Side-chain replacements in a nanobody against a bacterial thioredoxin

The binder covers a patch of strands, loops and neighbouring helices on a thiol-disulfide isomerase/thioredoxin from Pseudomonadota, where hydrophobic side chains lie among charged ones. All effects on binding are estimated from computed structures, and none has been tested by experiment.

Target sequence: MPLHRRTLIASTAALAATATLGWLATRRTPAPETRFTLLDGGTLDTAALHGRVTLVNFWATTCVTCVGEMPQMIQTYRTYRDRGLELLAVAMAYDPPEQVRRFVQTRQLPFLVGLDGSGEAARRWGDVQATPTTYLLDRQGRIDQRYVGAPDFAQLHTRIDTLLAA

Starting nanobody (VHH): EVQLVESGGGVVQPGGSLRLSCAASGFTLSINYMYWYRQAAGIERELIARIGRGGYTIYVDSVKGRFTISRDNSENTMYLQMNSLRAEDTGLYYCAKSPFDLPYPTFAIWGQGTLVTVSS

Modelled complex:
């Protein structure tokens, strides 16, 4: 039995190593812990988003692509909000708060809007410099997708459906 | 017709507690963005807390951990539990409704307010 026992032990170790590598390859990275300042003076910690699938969108009122995707972001939010989707649109540090407020009110944005006045959120979230940049988080606040530029909304909706079903 | 009626204000010592109520009629409170604002003398109204569709709550830092917004859907009533009250919490407290289920509306539907005085 020495060779069969050594072969069995080696096969068991190989199966365990394969399962561990598969688990590591499929796990998601937690989003950075962040306290967001909201447009109306409230705050939102990333921990408060747990239990919801969340879009965190870094944008600016001066970003043509951001403004151009806004109707589809609104449609996405309205489609999924009652199924557990949250959307936080974080205005970049260089975007004046009063300009953001006018845009949000004029366009009647139906989701939460944050202000990254210090630039800390953009830095923590992978040094966001290009807008739009959108993160899709699962119900545990882990990053499922990162979109630089306007997302493919059909693919985005497929991912949202999958995360809401989980 | 939409109406909001606040109650529960009064005089309390620092460190004390009060519970404000906002009775709503003419709409379903649970499917709307609802707010508590306060107004100190000579200052514009400021947001304190918001409760949205599905019960999601937001607080300003100055009240976070001390105040709790909640609602009773069977009574169509929103509450503000205020604990550890401070002198700077003195003011007129308003409940408000977003007119189109928007978190940042251009106008709100307001109650008449209830006065909270924190004094030693």
């Amino acid at each position: 039995m020495p060779l069969h026992r050594r072969t069995l032990i080696a096969s068991t170790a190989a199966l365990a190593a394969t399962a561990t590598l598969g688990w590591l390859a499929t796990r998601r990275t937690p989003a950075p812990e962040t306290r967001f300042t909201l447009l109306d003076g409230g705050t939102l910690d990333t921990a408060a988003l747990h239990g919801r699938v969340t879009l965190v969108n870094f944008w600016a009122t001066t970003c043509v692509t951001c403004v151009g995707e806004m109707p589809q972001m609104i449609q996405t939010y309205r489609t999924y909000r009652d199924r557990g989707l949250e959307l936080l649109a974080v205005a970049m540090a260089y975007d004046p708060p009063e300009q953001v407020r006018r845009f949000v009110q004029t366009r009647q944005l139906p989701f939460l809007v944050g202000l990254d006045g210090s630039g800390e959120a953009a830095r923590r979230w992978g040094d966001v410099q290009a807008t739009p940049t959108t993160y899709l988080l699962d119900r545990q606040g882990r990053i499922d997708q990162r979109y630089v530029g306007a997302p493919d909304f059909a693919q985005l909706h497929t991912r949202i459906d999958t995360l809401l079903a989980a | 017709e939409v109406q909001l009626v606040e109650s529960g204000g009064g005089v309390v010592q620092p460190g004390g507690s009060l519970r404000l109520s906002c009775a709503a009629s003419g709409f379903t409170l649970s499917i709307n963005y609802m707010y508590w604002y306060r107004q100190a003398a000579g200052i514009e109204r400021e947001l304190i807390a918001r409760i949205g569709r599905g019960g999601y709550t937001i607080y300003v830092d100055s009240v976070k951990g001390r105040f709790t917004i909640s609602r009773d859907n069977s009574e169509n009533t929103m509450y503000l539990q205020m604990n550890s009250l401070r002198a700077e919490d003195t003011g007129l407290y308003y409940c408000a409704k977003s007119p189109f289920d928007l978190p940042y509306p251009t106008f709100a539907i307001w109650g008449q307010g209830t006065l909270v005085t924190v004094s030693s």

Numbering runs sequentially along each chain and follows no antibody scheme. The starting design is the first running best.

1. Introduce R53P and what you get is a large predicted decline in binding. In CDR2, binder Arg53 forms a salt bridge with target Asp82, despite lying near the like charge of target Arg81. With proline, the model finds no reliable placement for the binder. Either the lost charge pair or a constrained loop backbone could be responsible. Arg53 stays.

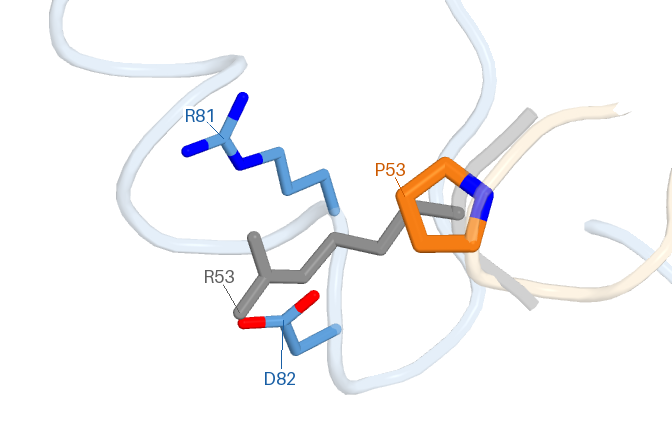
R53P laid onto the earlier design's pose, with the old side chain gray, the new one orange, and target Arg81 and Asp82 blue. Each close-up shows one of several predicted models, with close polar atoms joined by dashes; the text goes by what most predictions agree on, which may be fewer bonds.

2. If P105Q is introduced, the predicted verdict for binding is essentially no change. The backbone of binder Pro105, in CDR3, hydrogen-bonds to target Gln105, whereas glutamine only grazes target Val104, Gln105 and Gln108. Binder Tyr33 and Tyr104 gain hydrogen bonds while some packing is lost elsewhere, so the changes may cancel. The replacement is not kept.

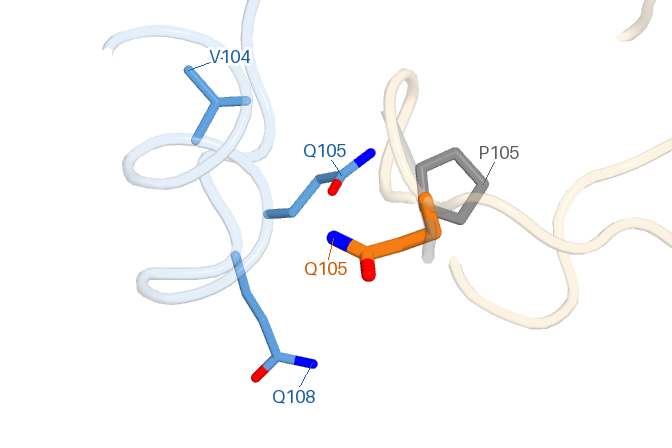
P105Q beside target Val104, Gln105 and Gln108.

3. Here is the call for P103Q: predicted binding is up. In CDR3, binder Pro103 rests against target Pro110 and Phe111. Glutamine lies against target Phe111 and Leu112 and adds hydrogen bonds to Tyr77 and the Pro110 backbone, so its amide appears to suit the polar groups bordering this hydrophobic spot. Elsewhere, binder Tyr33 bonds to target Tyr77 and binder Asp101 pairs with target Arg78, while binder Pro105 loses its hydrogen bond. This variant becomes the running best.

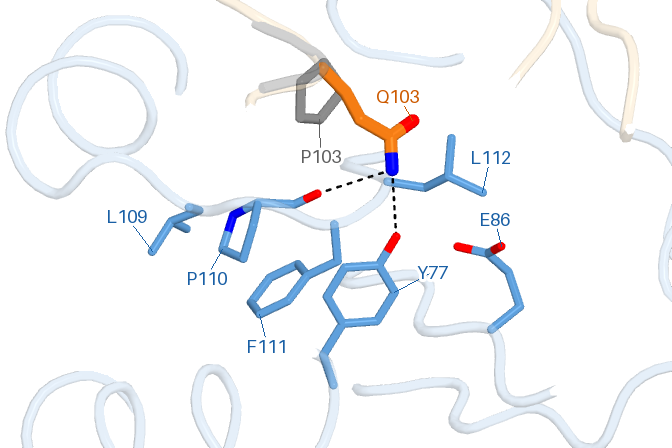
P103Q among target Tyr77, Pro110, Phe111 and Leu112.

4. Carrying Q103I, the binder is expected to attach to the target much less firmly. Isoleucine makes nonpolar contact with target Pro110, Phe111 and Leu112, but cannot reproduce glutamine's hydrogen bonds to Tyr77 and the Pro110 backbone. Packing alone seems a poor substitute here, and Gln103 stays.

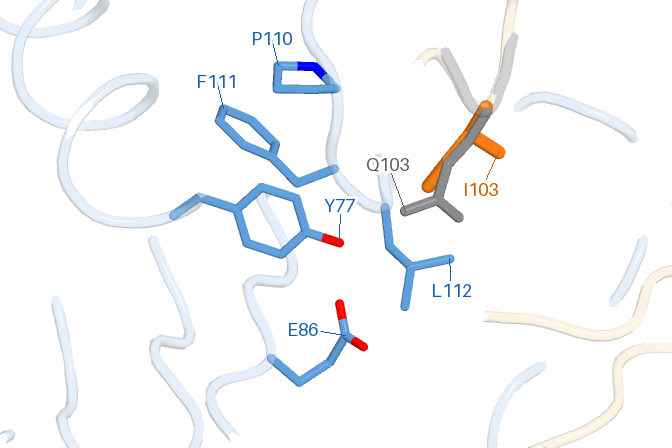
Q103I with target Tyr77, Pro110, Phe111 and Leu112.

5. Introduce R50L and the model gives a steep decline in binding. Binder Arg50, in CDR2, forms a salt bridge with target Asp40, and the leucine variant has no dependable docked arrangement. A shorter, uncharged side chain probably leaves that carboxylate without its partner. The running best keeps Arg50.

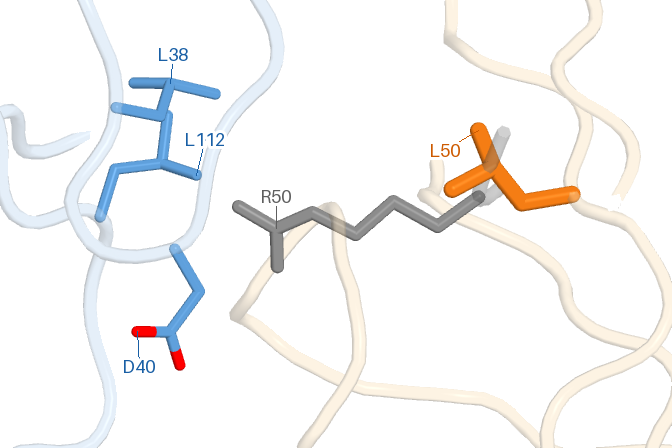
R50L near target Leu38, Asp40 and Leu112.

6. If G54D is introduced, the computed verdict for binding is severe impairment. Binder Gly54, in CDR2, only brushes target Arg52. Aspartate might seem a good match for that arginine, yet the complex can no longer be modelled with confidence. The loop may need glycine's small size or flexibility, or nearby target Glu86 may repel the acid. Gly54 stays.

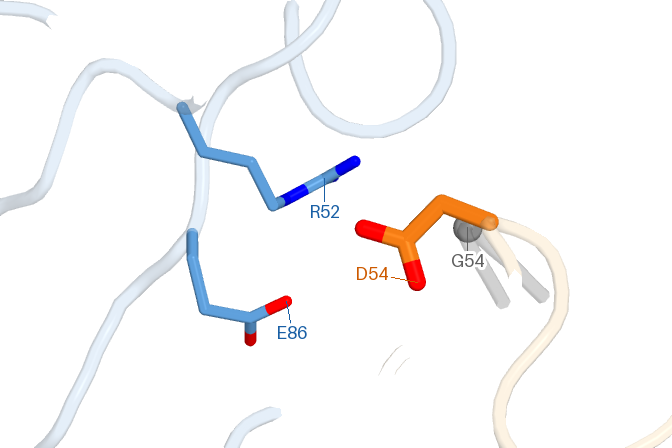
G54D laid onto the earlier design's pose, beside target Arg52 and Glu86.

7. Here is the call for D101Y: predicted binding is sharply down. Binder Asp101, in CDR3, forms salt bridges with target Arg78 and Arg81. Tyrosine removes the charge and adds a bulky ring that may be hard to accommodate, but no trustworthy pose emerges to separate these effects. The variant is dropped.

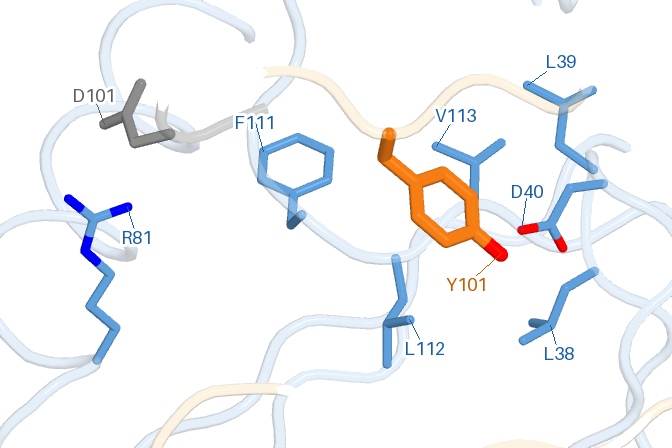
D101Y laid onto the earlier design's pose, with target residues including Asp40, Arg81 and Phe111.

8. Carrying F100D, the binder is predicted to attach more firmly. Neither phenylalanine nor aspartate at this CDR3 position keeps a steady contact with the target, so the contacts do not explain the gain. An effect on loop shape, or longer-range attraction to the target's arginines, is possible. Asp100 joins Gln103 in the running best.

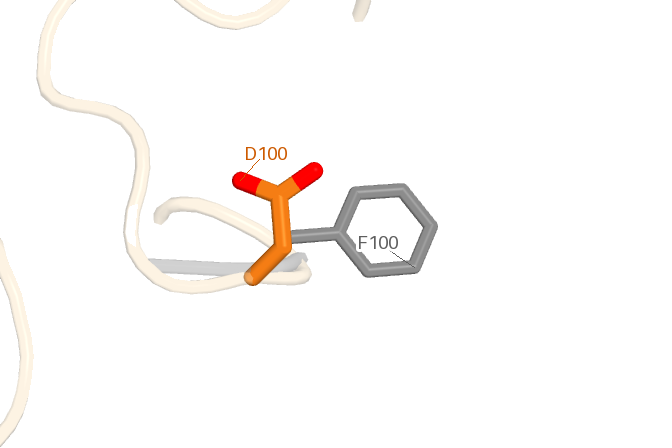
F100D, with no target residue close enough to be drawn.

9. Introduce Q103R and what you get is a large decline in modelled binding. Arginine retains the hydrogen bond to target Tyr77, lies against Pro110, Phe111 and Leu112, and even adds a salt bridge to Glu86. However, it loses the bond to the target's Pro110 backbone. Proline and isoleucine also lack that bond, which suggests it is central to glutamine's advantage. Gln103 stays.

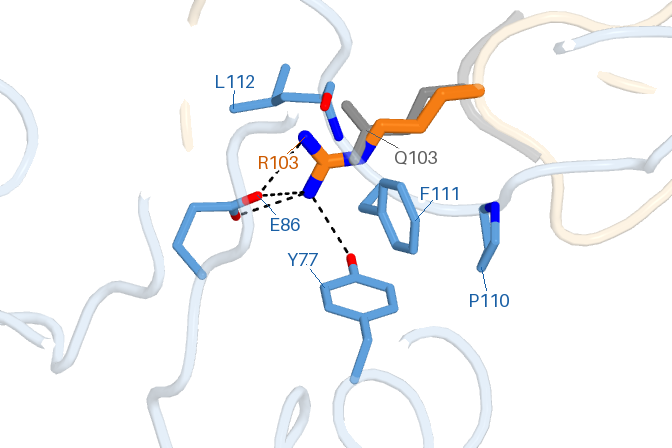
Q103R among target Tyr77, Glu86, Pro110, Phe111 and Leu112.

10. If I58L is introduced, the predicted verdict for binding is strong impairment. Binder Ile58, in CDR2, sits against target Leu38 and Gly42. Leucine keeps the Leu38 contact but trades Gly42 for target Leu44. The two side chains are similar in size and hydrophobicity, so the position of the branch probably matters. The running best is unchanged.

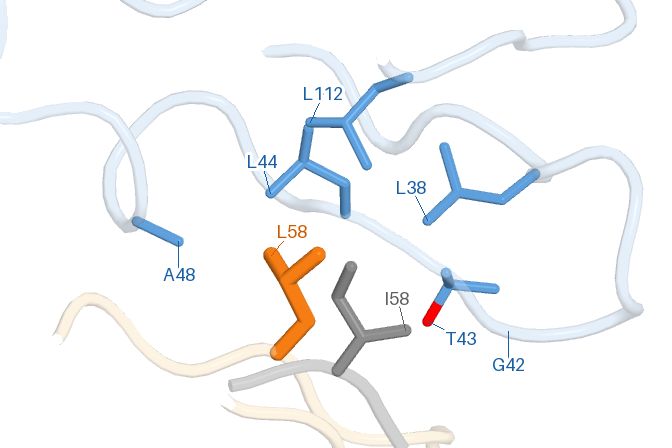
I58L beside target Leu38, Gly42, Leu44 and Leu112.

11. Here is the call for Y56L: computed binding is up. In the running best, binder Tyr56 of CDR2 leans on target Glu86 and Leu112. Leucine instead nestles among target Leu44, Ala48, Arg52 and Glu86. Binder Gly54 gains a backbone hydrogen bond to target Arg52, and binder Ile58 now reaches target Leu112. The smaller aliphatic side chain may let CDR2 settle more snugly. Leu56 is carried forward.

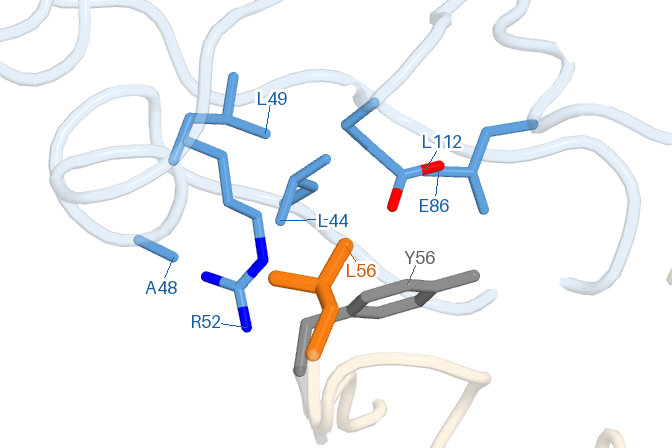
Y56L among target Leu44, Ala48, Arg52, Glu86 and Leu112.

12. Carrying D101P, the binder is expected to attach far less firmly. Proline gives up the salt bridges to target Arg78 and Arg81 and meets target Pro110 and Phe111. Binder Asp100 takes over the arginines, while binder Leu102 loses its hold on target Gln108 and Pro110. Since the charge pairing survives, a rearranged CDR3 is the likelier cost. Asp101 stays.

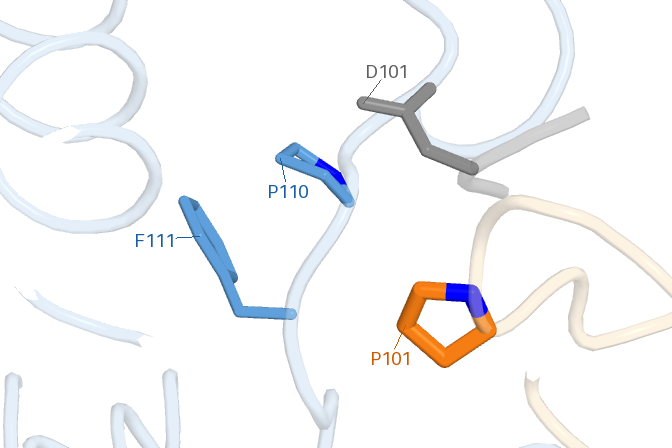
D101P with the old binder laid onto the new pose, beside target Pro110 and Phe111.

13. Introduce I58L, now alongside Leu56, and what you get is a predicted decline in binding. Binder Ile58 here touches target Leu38, Gly42 and Leu112, whereas leucine again meets only Leu38 and Leu44. Seeing this shift in both backgrounds supports a preference for isoleucine's shape, and Ile58 is retained.

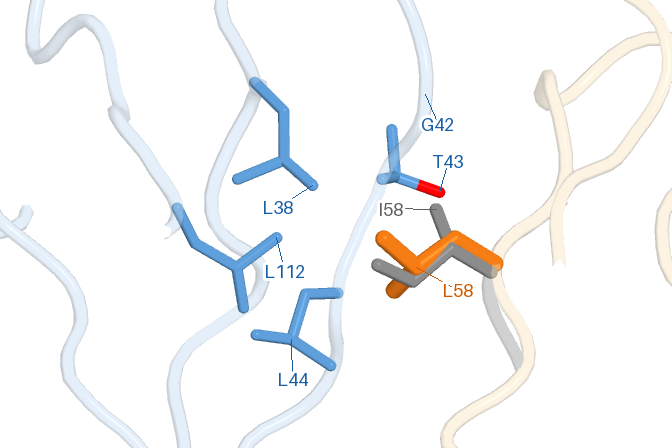
I58L with target Leu38, Gly42, Thr43, Leu44 and Leu112.

14. If D101Q is introduced, the modelled verdict for binding is little or no change. Glutamine loses the salt bridges to target Arg78 and Arg81 and only skims Arg81 and Pro110. Those bridges therefore look dispensable, at least with binder Asp100 next door, and tyrosine and proline may suffer more from their shape than from the missing charge. The running best keeps Asp101.

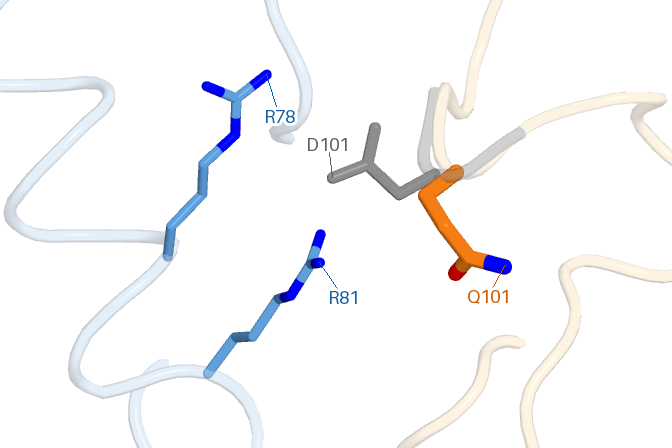
D101Q near target Arg78 and Arg81.

15. Here is the call for T106R: predicted binding is about flat. At this CDR3 position, threonine and arginine both rest on target Gln105, and the added charge finds no partner. The replacement is not kept.

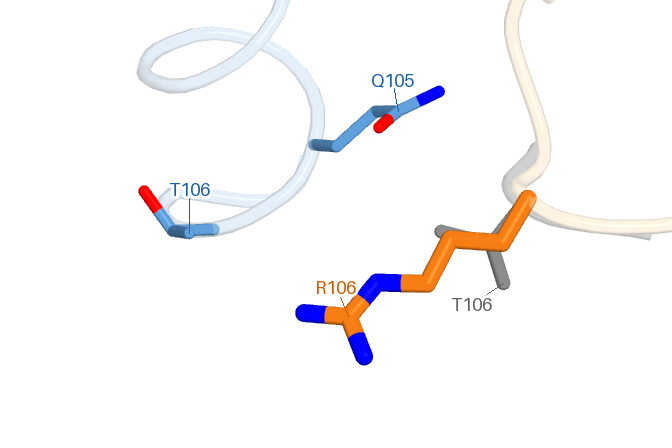
Binder T106R beside the target's Gln105 and Thr106.

16. Carrying Y33W, the binder is predicted to attach with about equal firmness. Binder Tyr33, in CDR1, hydrogen-bonds to target Tyr77, while tryptophan makes no lasting contact. Binder Leu56 and Ile58 also shed some packing. The hydrogen bond seems to contribute little, though the contacts leave it unclear why the combined losses are tolerated. Tyr33 stays.

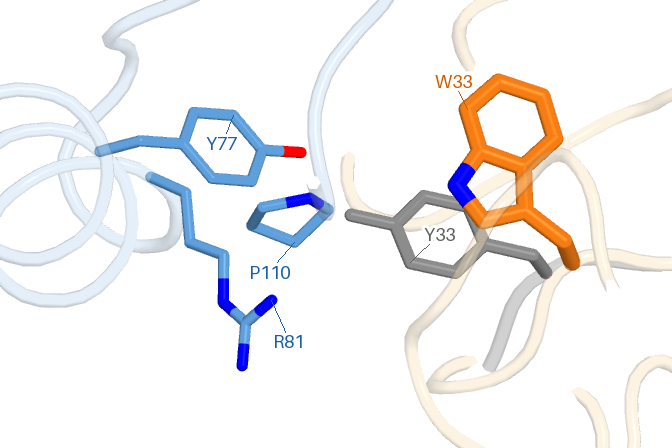
Y33W near target Tyr77, Arg81 and Pro110.

17. Introduce Y104R and the result is a decline in computed binding. Binder Tyr104, in CDR3, lies against target Leu39, Asp40, Val104, Leu112 and Val113 and hydrogen-bonds to the Val113 backbone. Arginine keeps target Asp40 and Val104 and bonds to the Phe111 backbone, but gives up the rest. It also forms a salt bridge with target Asp40, which loses its contacts with binder Arg50 and Leu47. The variant appears to sacrifice hydrophobic contact merely to exchange one charge pair for another, and it is dropped.

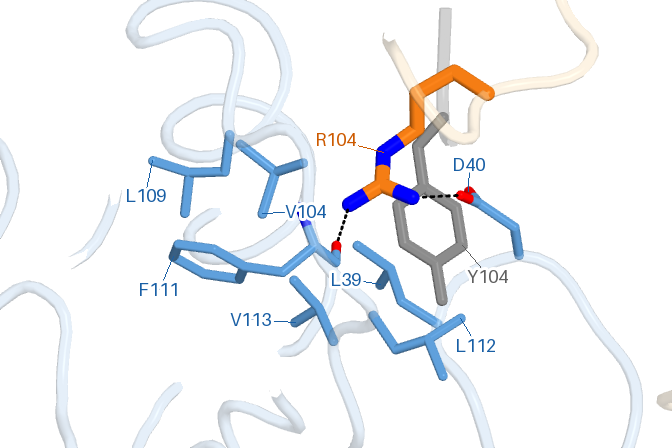
Y104R among target Leu39, Asp40, Val104, Phe111, Leu112 and Val113.

The best design overall is variant 11, which carries Y56L, F100D and P103Q. Its predicted binding is far better than that of the start, and its interface is modelled with confidence.

Final sequence: EVQLVESGGGVVQPGGSLRLSCAASGFTLSINYMYWYRQAAGIERELIARIGRGGLTIYVDSVKGRFTISRDNSENTMYLQMNSLRAEDTGLYYCAKSPDDLQYPTFAIWGQGTLVTVSS

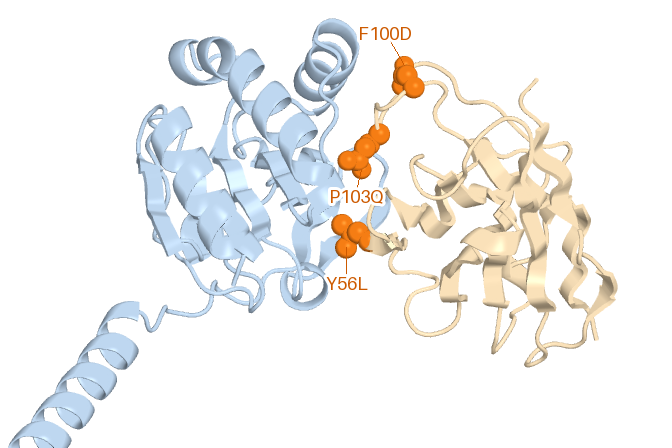
The whole final complex, with the target pale blue, the binder pale orange, and the side chains from Y56L, F100D and P103Q as orange spheres.

Against this target, the predictions favor an interface carried by CDR2 and CDR3, with framework Leu47, Asp61 and Lys64 adding contacts alongside. In CDR3, they favor side chains that combine packing with a hydrogen bond to the target's backbone: glutamine at 103 for target Pro110, and tyrosine at 104 for target Val113. Aspartate is preferred to phenylalanine at binder position 100, and with it in place, position 101 accepts aspartate or glutamine.

In CDR2, they favor Arg50 and Arg53 opposite target Asp40 and Asp82, glycine at 54, and Leu56 and Ile58 against the hydrophobic surface around target Leu38, Leu44 and Leu112. Binder positions 33, 105 and 106 each tolerate the one replacement tried.

The choices to avoid, according to these models, are proline at 53 or 101, leucine at 50 or 58, aspartate at 54, tyrosine at 101 and isoleucine at 103. Arginine at 103 or 104 is also disfavored, since its new salt bridge does not appear to repay the contacts it displaces.